The target is a nuclear transport factor 2 family protein from Prevotellaceae, possibly one domain of it: MELSKEDTAQMLKLCDTAMEQLKAKDYNHVLASLYEYTDSTQEIKPLSEKTRKRYLNKFKTFPVLEYTRIYYSFQLEGCNDVKYAVTFATAEQAGTPEPAKTSYMFNPVKVDGTWKLCVKTPADQIDMTLR
The binder is a nanobody, and this is the starting design: QVQLQESGGGLVQPGGSLRLSCAASGTTLRYKLMGWYRQAPGKERELVASIFNPRYIDYAESVEGRFTISRDNVKNTLYLQMNSLKPEDTAMYYCRDENTDSWGQGTQVTVSS

Here is the predicted structure of the unmutated complex.
Amino acid sequence: MELSKEDTAQMLKLCDTAMEQLKAKDYNHVLASLYEYTDSTQEIKPLSEKTRKRYLNKFKTFPVLEYTRIYYSFQLEGCNDVKYAVTFATAEQAGTPEPAKTSYMFNPVKVDGTWKLCVKTPADQIDMTLR
Amino acid sequence: QVQLQESGGGLVQPGGSLRLSCAASGTTLRYKLMGWYRQAPGKERELVASIFNPRYIDYAESVEGRFTISRDNVKNTLYLQMNSLKPEDTAMYYCRDENTDSWGQGTQVTVSS
Repeated sequence: MELSKEDTAQMLKLCDTAMEQLKAKDYNHVLASLYEYTDSTQEIKPLSEKTRKRYLNKFKTFPVLEYTRIYYSFQLEGCNDVKYAVTFATAEQAGTPEPAKTSYMFNPVKVDGTWKLCVKTPADQIDMTLR
Repeated sequence: QVQLQESGGGLVQPGGSLRLSCAASGTTLRYKLMGWYRQAPGKERELVASIFNPRYIDYAESVEGRFTISRDNVKNTLYLQMNSLKPEDTAMYYCRDENTDSWGQGTQVTVSS
């Protein structure tokens, strides 16, 4: 099954919306919209309460002050990556010569005909494909 | 060339403590987001803790209150102090430079009665 231009636009819009919500610190809204994949059951489900708490802590610890999309790779309905560079502290806040940065990755996936954003577990990893 | 070398793993009884070290060469840790990860047999690798500086530290819920991540910028070494160890903490522990995706070779921690 090939992805359409409409599918690509929808996936990018979902990811950018999530990043804007993180920048606005609207964490509950973002977390309510995220899904997780479990290898053992091969199920895609809304975040468990445990996973939601973990990501809330990560988002609060490394807030999105600014972001830039580094790349995206859209291949099939389940093989999609969108990666962002995230500035989580200014140089002044961090006490460093340059702003402090990390990365966030989302995996768009189609669930019952609708695009959703998945965070790919193994547990606690936001970004497993930095290559 | 960045190189990360873990040490300090071993066999310990439940309730015991270990301190892991990650010596870095070819880079300075001072301005980097660094992390400890672990992988138990049959499981995927998971984040244990990450640190940029004392204001920016994240712990997995399963280790919060028991483990402490820190670093010594003079020795260019990342640490993981592990207290109140449980059998479920048994894993290979890896040090990671989050910015460059550089990994150490790992050090084994085994918690067994």

Numbering runs straight along each chain as shown, not by an antibody scheme. Every structure and every binding effect described here was predicted by computer; none was measured.

Let's look at the site. The target offers a greasy patch built around Phe62, Phe88, Ala89, Ala94 and Ala100, with Thr96 and Pro97 on a loop at one side and the helix residue Lys53 near the edge. In the starting model, the binder's second loop does much of the work: Phe52 and Tyr56 both lie against target Phe88, while Asp58 sits against Phe62. Binder Tyr31, in the first loop, covers Thr96 and Pro97. In the third loop, the side chain of Asn99 hydrogen-bonds to the backbone of target Lys101. Framework residue Glu61 forms a salt bridge with Lys53.

Each round starts from the best design so far, and a change is kept only if the prediction improves.

Round one pairs S50M with R55L, both in the second loop. Ser50 only grazes target Phe62, while the Arg55 side chain hydrogen-bonds to the backbone of Gln93. Predicted binding is essentially unchanged, so the starting design stays. Met50 now rests on Phe62, but Leu55 has little contact with Gln93. Perhaps a greasy gain offsets a lost polar contact, though the pair can't be separated.

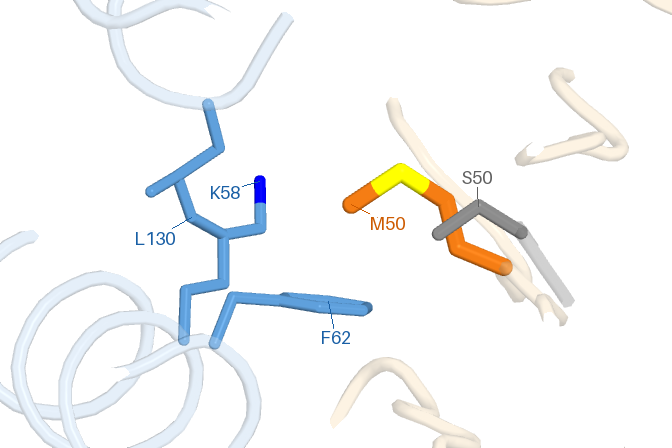
Binder change S50M, with the old side chain in gray, the new one in orange, and target Lys58, Phe62 and Leu130 in blue. Each close-up shows one of several predicted models, with close polar atoms joined by dashes; some don't hold up in repeat predictions, and the text doesn't count them.

Round two makes three changes, Y31S/Y56V/N99Y. They replace the tyrosine on Thr96 and Pro97, the tyrosine on Phe88 and Ala89, and the asparagine bonded to the Lys101 backbone. The triple mutant is far inferior by the score and is dropped. The model places none of the three new side chains reliably, so we can't say which one does the damage. Two aromatic rings are gone from the interface, which may be part of it.

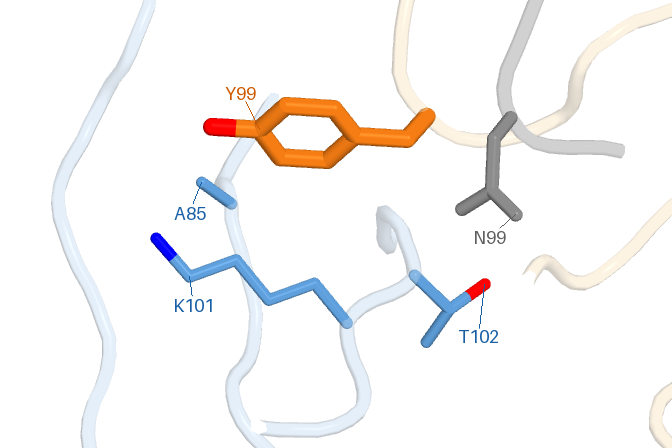
Binder change N99Y, shown with target Ala85, Lys101 and Thr102.

Round three is a single change, Y56F. Tyr56 lies on target Phe88 and Ala89, and this swap removes only its hydroxyl. The variant ranks about level with the best design so far, which is retained. Phe56 keeps both contacts and also reaches Ala94. The likely reading is that the ring matters here and the hydroxyl matters little.

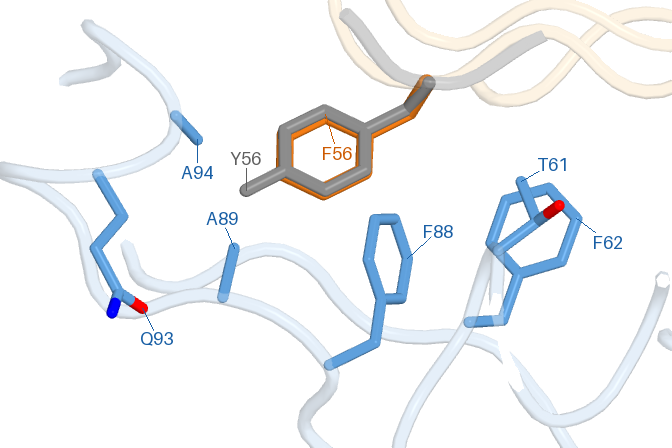
Binder change Y56F, shown with target Thr61, Phe62, Phe88, Ala89, Gln93 and Ala94.

Round four joins S50W to Y56M. Ser50 still has only slight contact with Phe62, and Tyr56 is still on Phe88 and Ala89. This pair is predicted to bind more weakly, and it is set aside. Neither new side chain gets a trustworthy position. Methionine is greasy but not aromatic, so losing the ring at 56 may contribute; the large Trp50 may too.

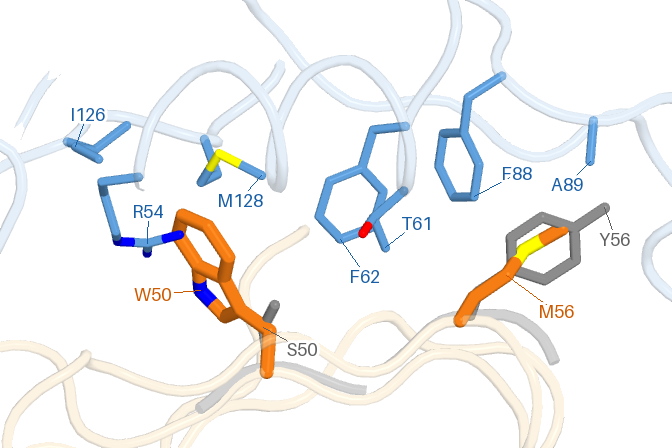
Binder changes S50W and Y56M, shown with target Arg54, Thr61, Phe62, Phe88, Ala89, Ile126 and Met128.

Round five returns to the same tyrosine with Y56Q alone. Predicted binding is greatly reduced, and the starting design still leads. Gln56 has no dependable placement in the model. Since this change stands alone, the loss belongs to it: a polar, non-aromatic side chain probably makes a poor partner for Phe88 and Ala89.

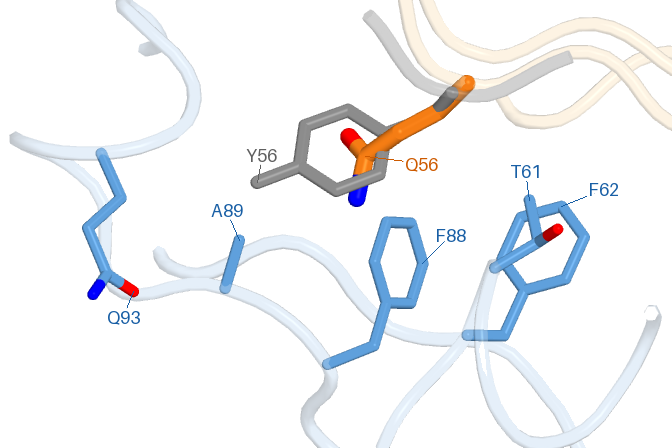
Binder change Y56Q, shown with target Thr61, Phe62, Phe88, Ala89 and Gln93.

Round six combines Y31V with D58M. Tyr31 covers Thr96 and Pro97; Asp58 sits against Phe62. The double mutant is predicted to bind much more tightly, and it becomes the best design so far. Val31 keeps Thr96 but gives up Pro97. Met58 spreads over Asn57, Lys58, Thr61 and Phe62, and the backbone of neighboring Tyr59 now hydrogen-bonds to Asn57. A long, uncharged side chain plausibly suits Phe62 better than an acid does, but the credit is formally shared with Val31.

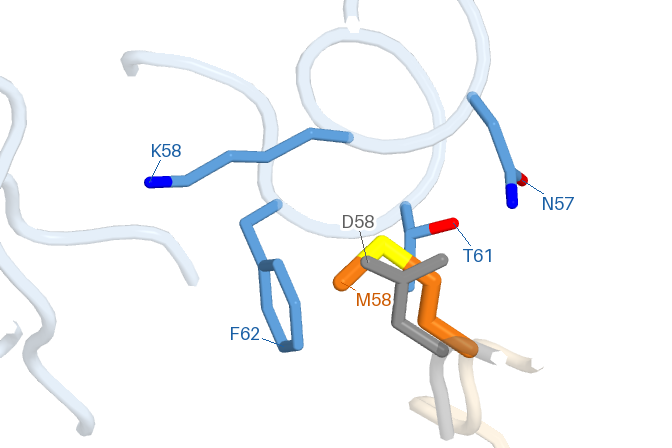
Binder change D58M, shown with target Asn57, Lys58, Thr61 and Phe62.

Round seven tests F52Y. Phe52 is buried among target Phe88, Ala94, Thr96 and Ala100. With tyrosine there, the design ranks lower, and the change is not kept. What's curious is that Tyr52 holds all four contacts and adds a hydrogen bond to Thr96. The contacts therefore don't explain the loss; a cost for placing a polar hydroxyl in greasy surroundings is one possibility.

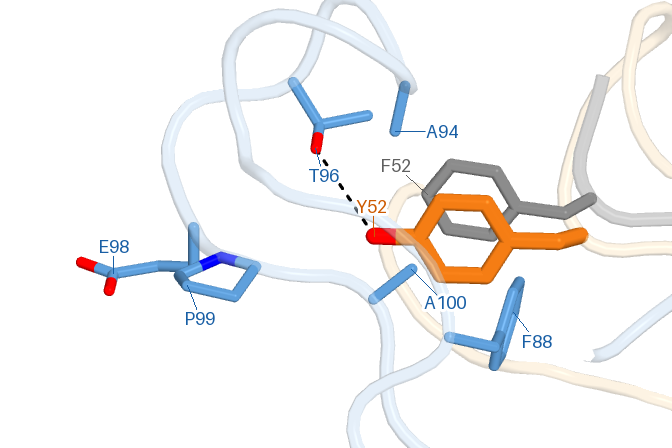
Binder change F52Y, shown with target Phe88, Ala94, Thr96, Glu98, Pro99 and Ala100.

Round eight moves to the third loop with E98D. Glu98 touches Met128 and pairs backbone to backbone with Thr129. The shorter acid leaves predicted binding about where it was, so the double mutant from round six remains the best. The binder shifts on the target, and Asp98 now hydrogen-bonds to Thr102. The negative charge is preserved, which may be why so little changes.

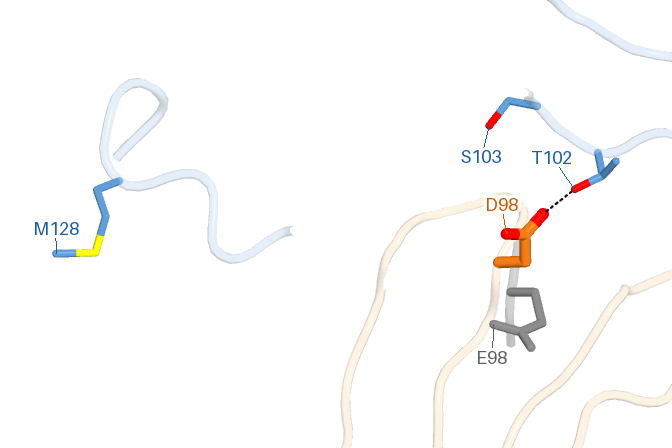
Binder change E98D, shown with target Thr102, Ser103 and Met128.

Round nine is N99L. Asn99 bonds through its side chain to the Lys101 backbone, pairs backbone to backbone with Leu130, and packs against Leu130 as well. The leucine variant is superior by the score and takes over as the best design so far. The pose shifts again: Leu99 lies on Lys101 and Thr102, its backbone bonds to Lys83, and binder Asp101 gains a salt bridge with Lys83. Met58 loses Thr61, and Tyr59 loses Asn57. The new charge pairing may help outweigh those losses.

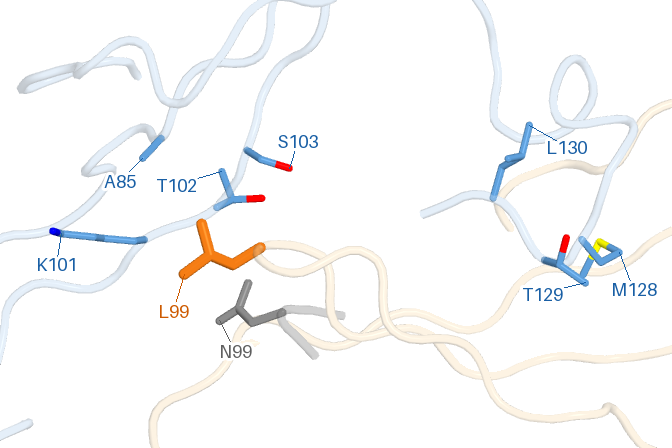
Binder change N99L, shown with target Ala85, Lys101, Thr102, Ser103, Met128, Thr129 and Leu130.

Round ten tries E98R on that design, where the backbone of Glu98 hydrogen-bonds to Ser103. This change is predicted to weaken binding severely, and it is discarded. The backbone bond survives, but Arg98 now lies close to target Lys58. Two positive charges repel, which is the likeliest reason.

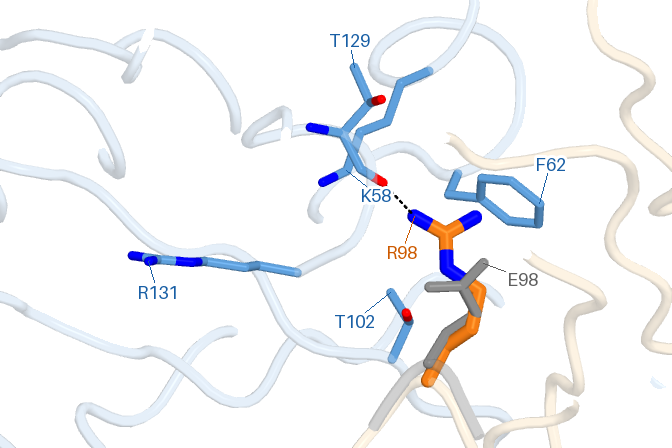
Binder change E98R, shown with target Lys58, Phe62, Thr102, Thr129 and Arg131.

Round eleven rewrites three neighbors, L99N/T100Y/D101G. Leu99 lies on Lys101 and Thr102, Thr100 just brushes Lys83, and Asp101 holds the salt bridge with Lys83. Predicted binding is improved, and the triple mutant becomes the best design so far. The pose moves once more. Asn99 recovers its backbone pairing and packing with Leu130, while Tyr100 and Gly101 make only light contact. Met58 regains Thr61, Tyr59 regains Asn57, and framework Glu44 now meets Pro122. The recovered contacts may outweigh the lost salt bridge, but no single change can claim the gain.

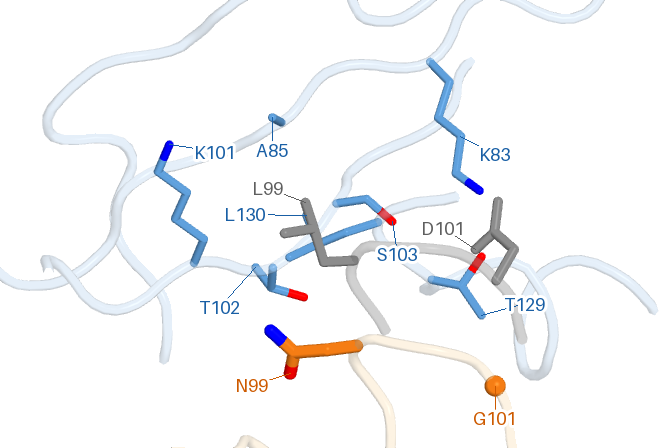
Binder changes L99N and D101G, shown with target Lys83, Ala85, Lys101, Thr102, Ser103, Thr129 and Leu130.

Round twelve is the small change I57V. Ile57 scarcely meets target Thr61. The valine version scores on a par with the best design so far, which is kept. Val57 makes the same faint contact, as we might expect when one small greasy side chain replaces another at the margin.

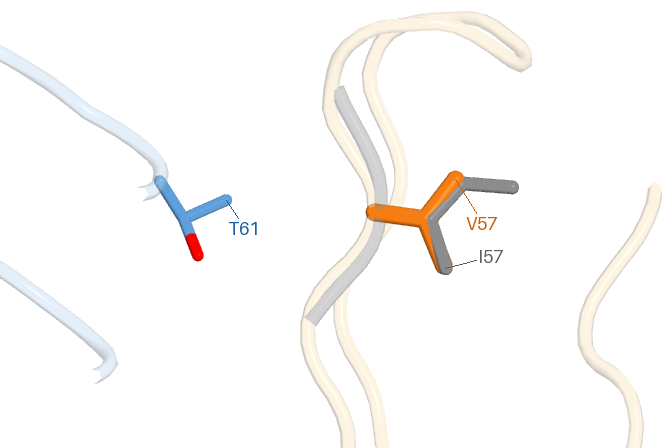
Binder change I57V, shown with target Thr61.

Round thirteen brings N53F/Y56W/Y100T. Asn53 now has only light contact with Ala94, Tyr56 sits on Phe88 and Ala89, and Tyr100 skims Thr129 and Arg131. Together these changes make the design inferior by the score, and they go no further. Yet Trp56 touches more of the target, adding Phe62, Gln93 and Ala94, while Phe53 and Thr100 contact much what their predecessors did. The contacts don't account for the drop.

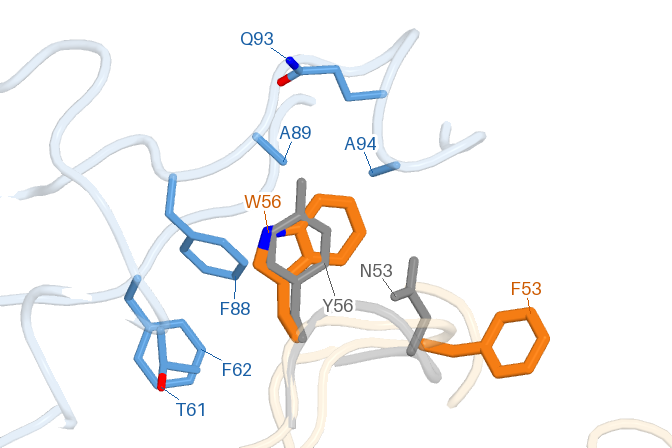
Binder changes N53F and Y56W, shown with target Thr61, Phe62, Phe88, Ala89, Gln93 and Ala94.

Round fourteen puts arginine at the same asparagine, N53R, with nothing else altered. The variant ranks far lower, and the best design so far is untouched. Arg53 does gain a side-chain hydrogen bond to the backbone of Ala94. Elsewhere, Met58 loses Thr61 and Tyr59 loses Asn57. A large, charged side chain may be disturbing its neighbors here, at a price one new bond doesn't cover.

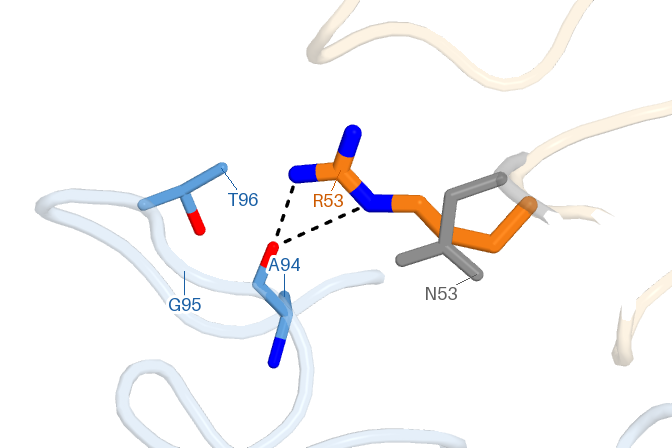
Binder change N53R, shown with target Ala94, Gly95 and Thr96.

Round fifteen couples R96F with Y100D. The Arg96 side chain hydrogen-bonds to the backbone of Ile126 and packs against that residue; Tyr100 grazes Thr129 and Arg131. The pair is predicted to bind more weakly, and it is rejected. Phe96 turns up on Met128 instead, Asp100 only skims Arg131, and Asn99 loses Leu130. Phenylalanine's side chain can't replace arginine's hydrogen bond, which probably hurts, though Asp100 may share the blame.

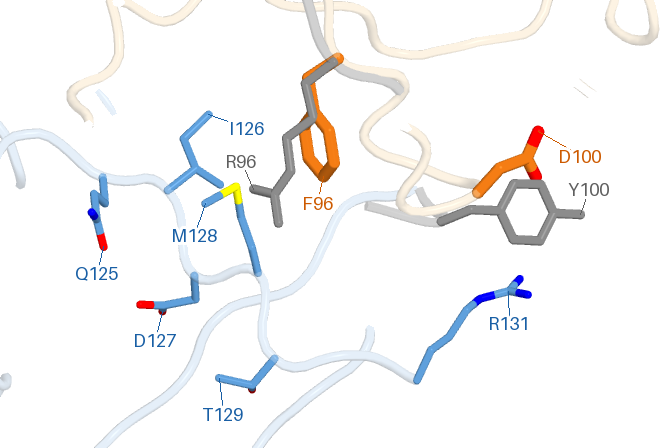
Binder changes R96F and Y100D, shown with target Gln125, Ile126, Asp127, Met128, Thr129 and Arg131.

So the overall best is the design from round eleven, predicted to bind far more tightly than the start. It differs from the starting design by Y31V/D58M/T100Y/D101G: QVQLQESGGGLVQPGGSLRLSCAASGTTLRVKLMGWYRQAPGKERELVASIFNPRYIMYAESVEGRFTISRDNVKNTLYLQMNSLKPEDTAMYYCRDENYGSWGQGTQVTVSS

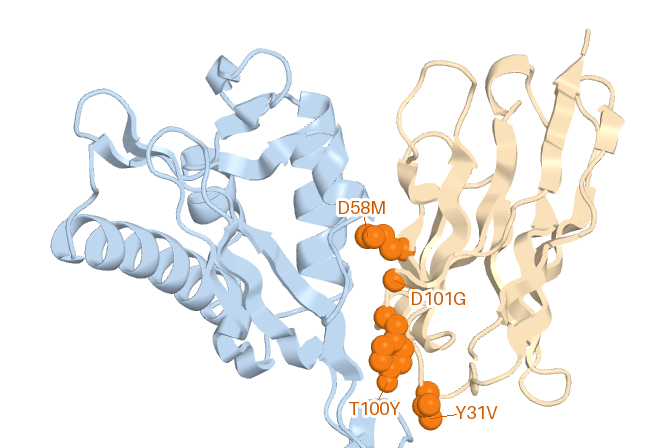
The whole final complex, with the target in pale blue, the binder in pale orange, and the side chains that differ from the start as orange spheres.

What does this target want from a binder? The predictions favor a greasy second loop. At 56 they favor an aromatic ring: phenylalanine does as well as tyrosine, and glutamine does far worse. Tryptophan appears only in a losing combination, so its own effect is open. At 52, phenylalanine beats tyrosine. At 58, a long, uncharged methionine across Asn57, Lys58, Thr61 and Phe62 accompanies the largest gain, shared with valine at 31.

Position 53 favors asparagine over arginine; phenylalanine there was tested only in company. In the third loop, an acid at 98 is the safer choice, because a positive charge lands near target Lys58. Arginine at 96 looks useful for reaching the Ile126 backbone, though its replacement was never tested alone. Position 99 depends on its neighbors: leucine helped in one setting, and asparagine returned as part of a better trio. Position 57 tolerates a small greasy swap.

The things to avoid, then, are polar replacements against Phe88 and added positive charge near Lys58. And a new hydrogen bond is no guarantee: tyrosine at 52 and arginine at 53 each gained one, and each was predicted to bind more weakly.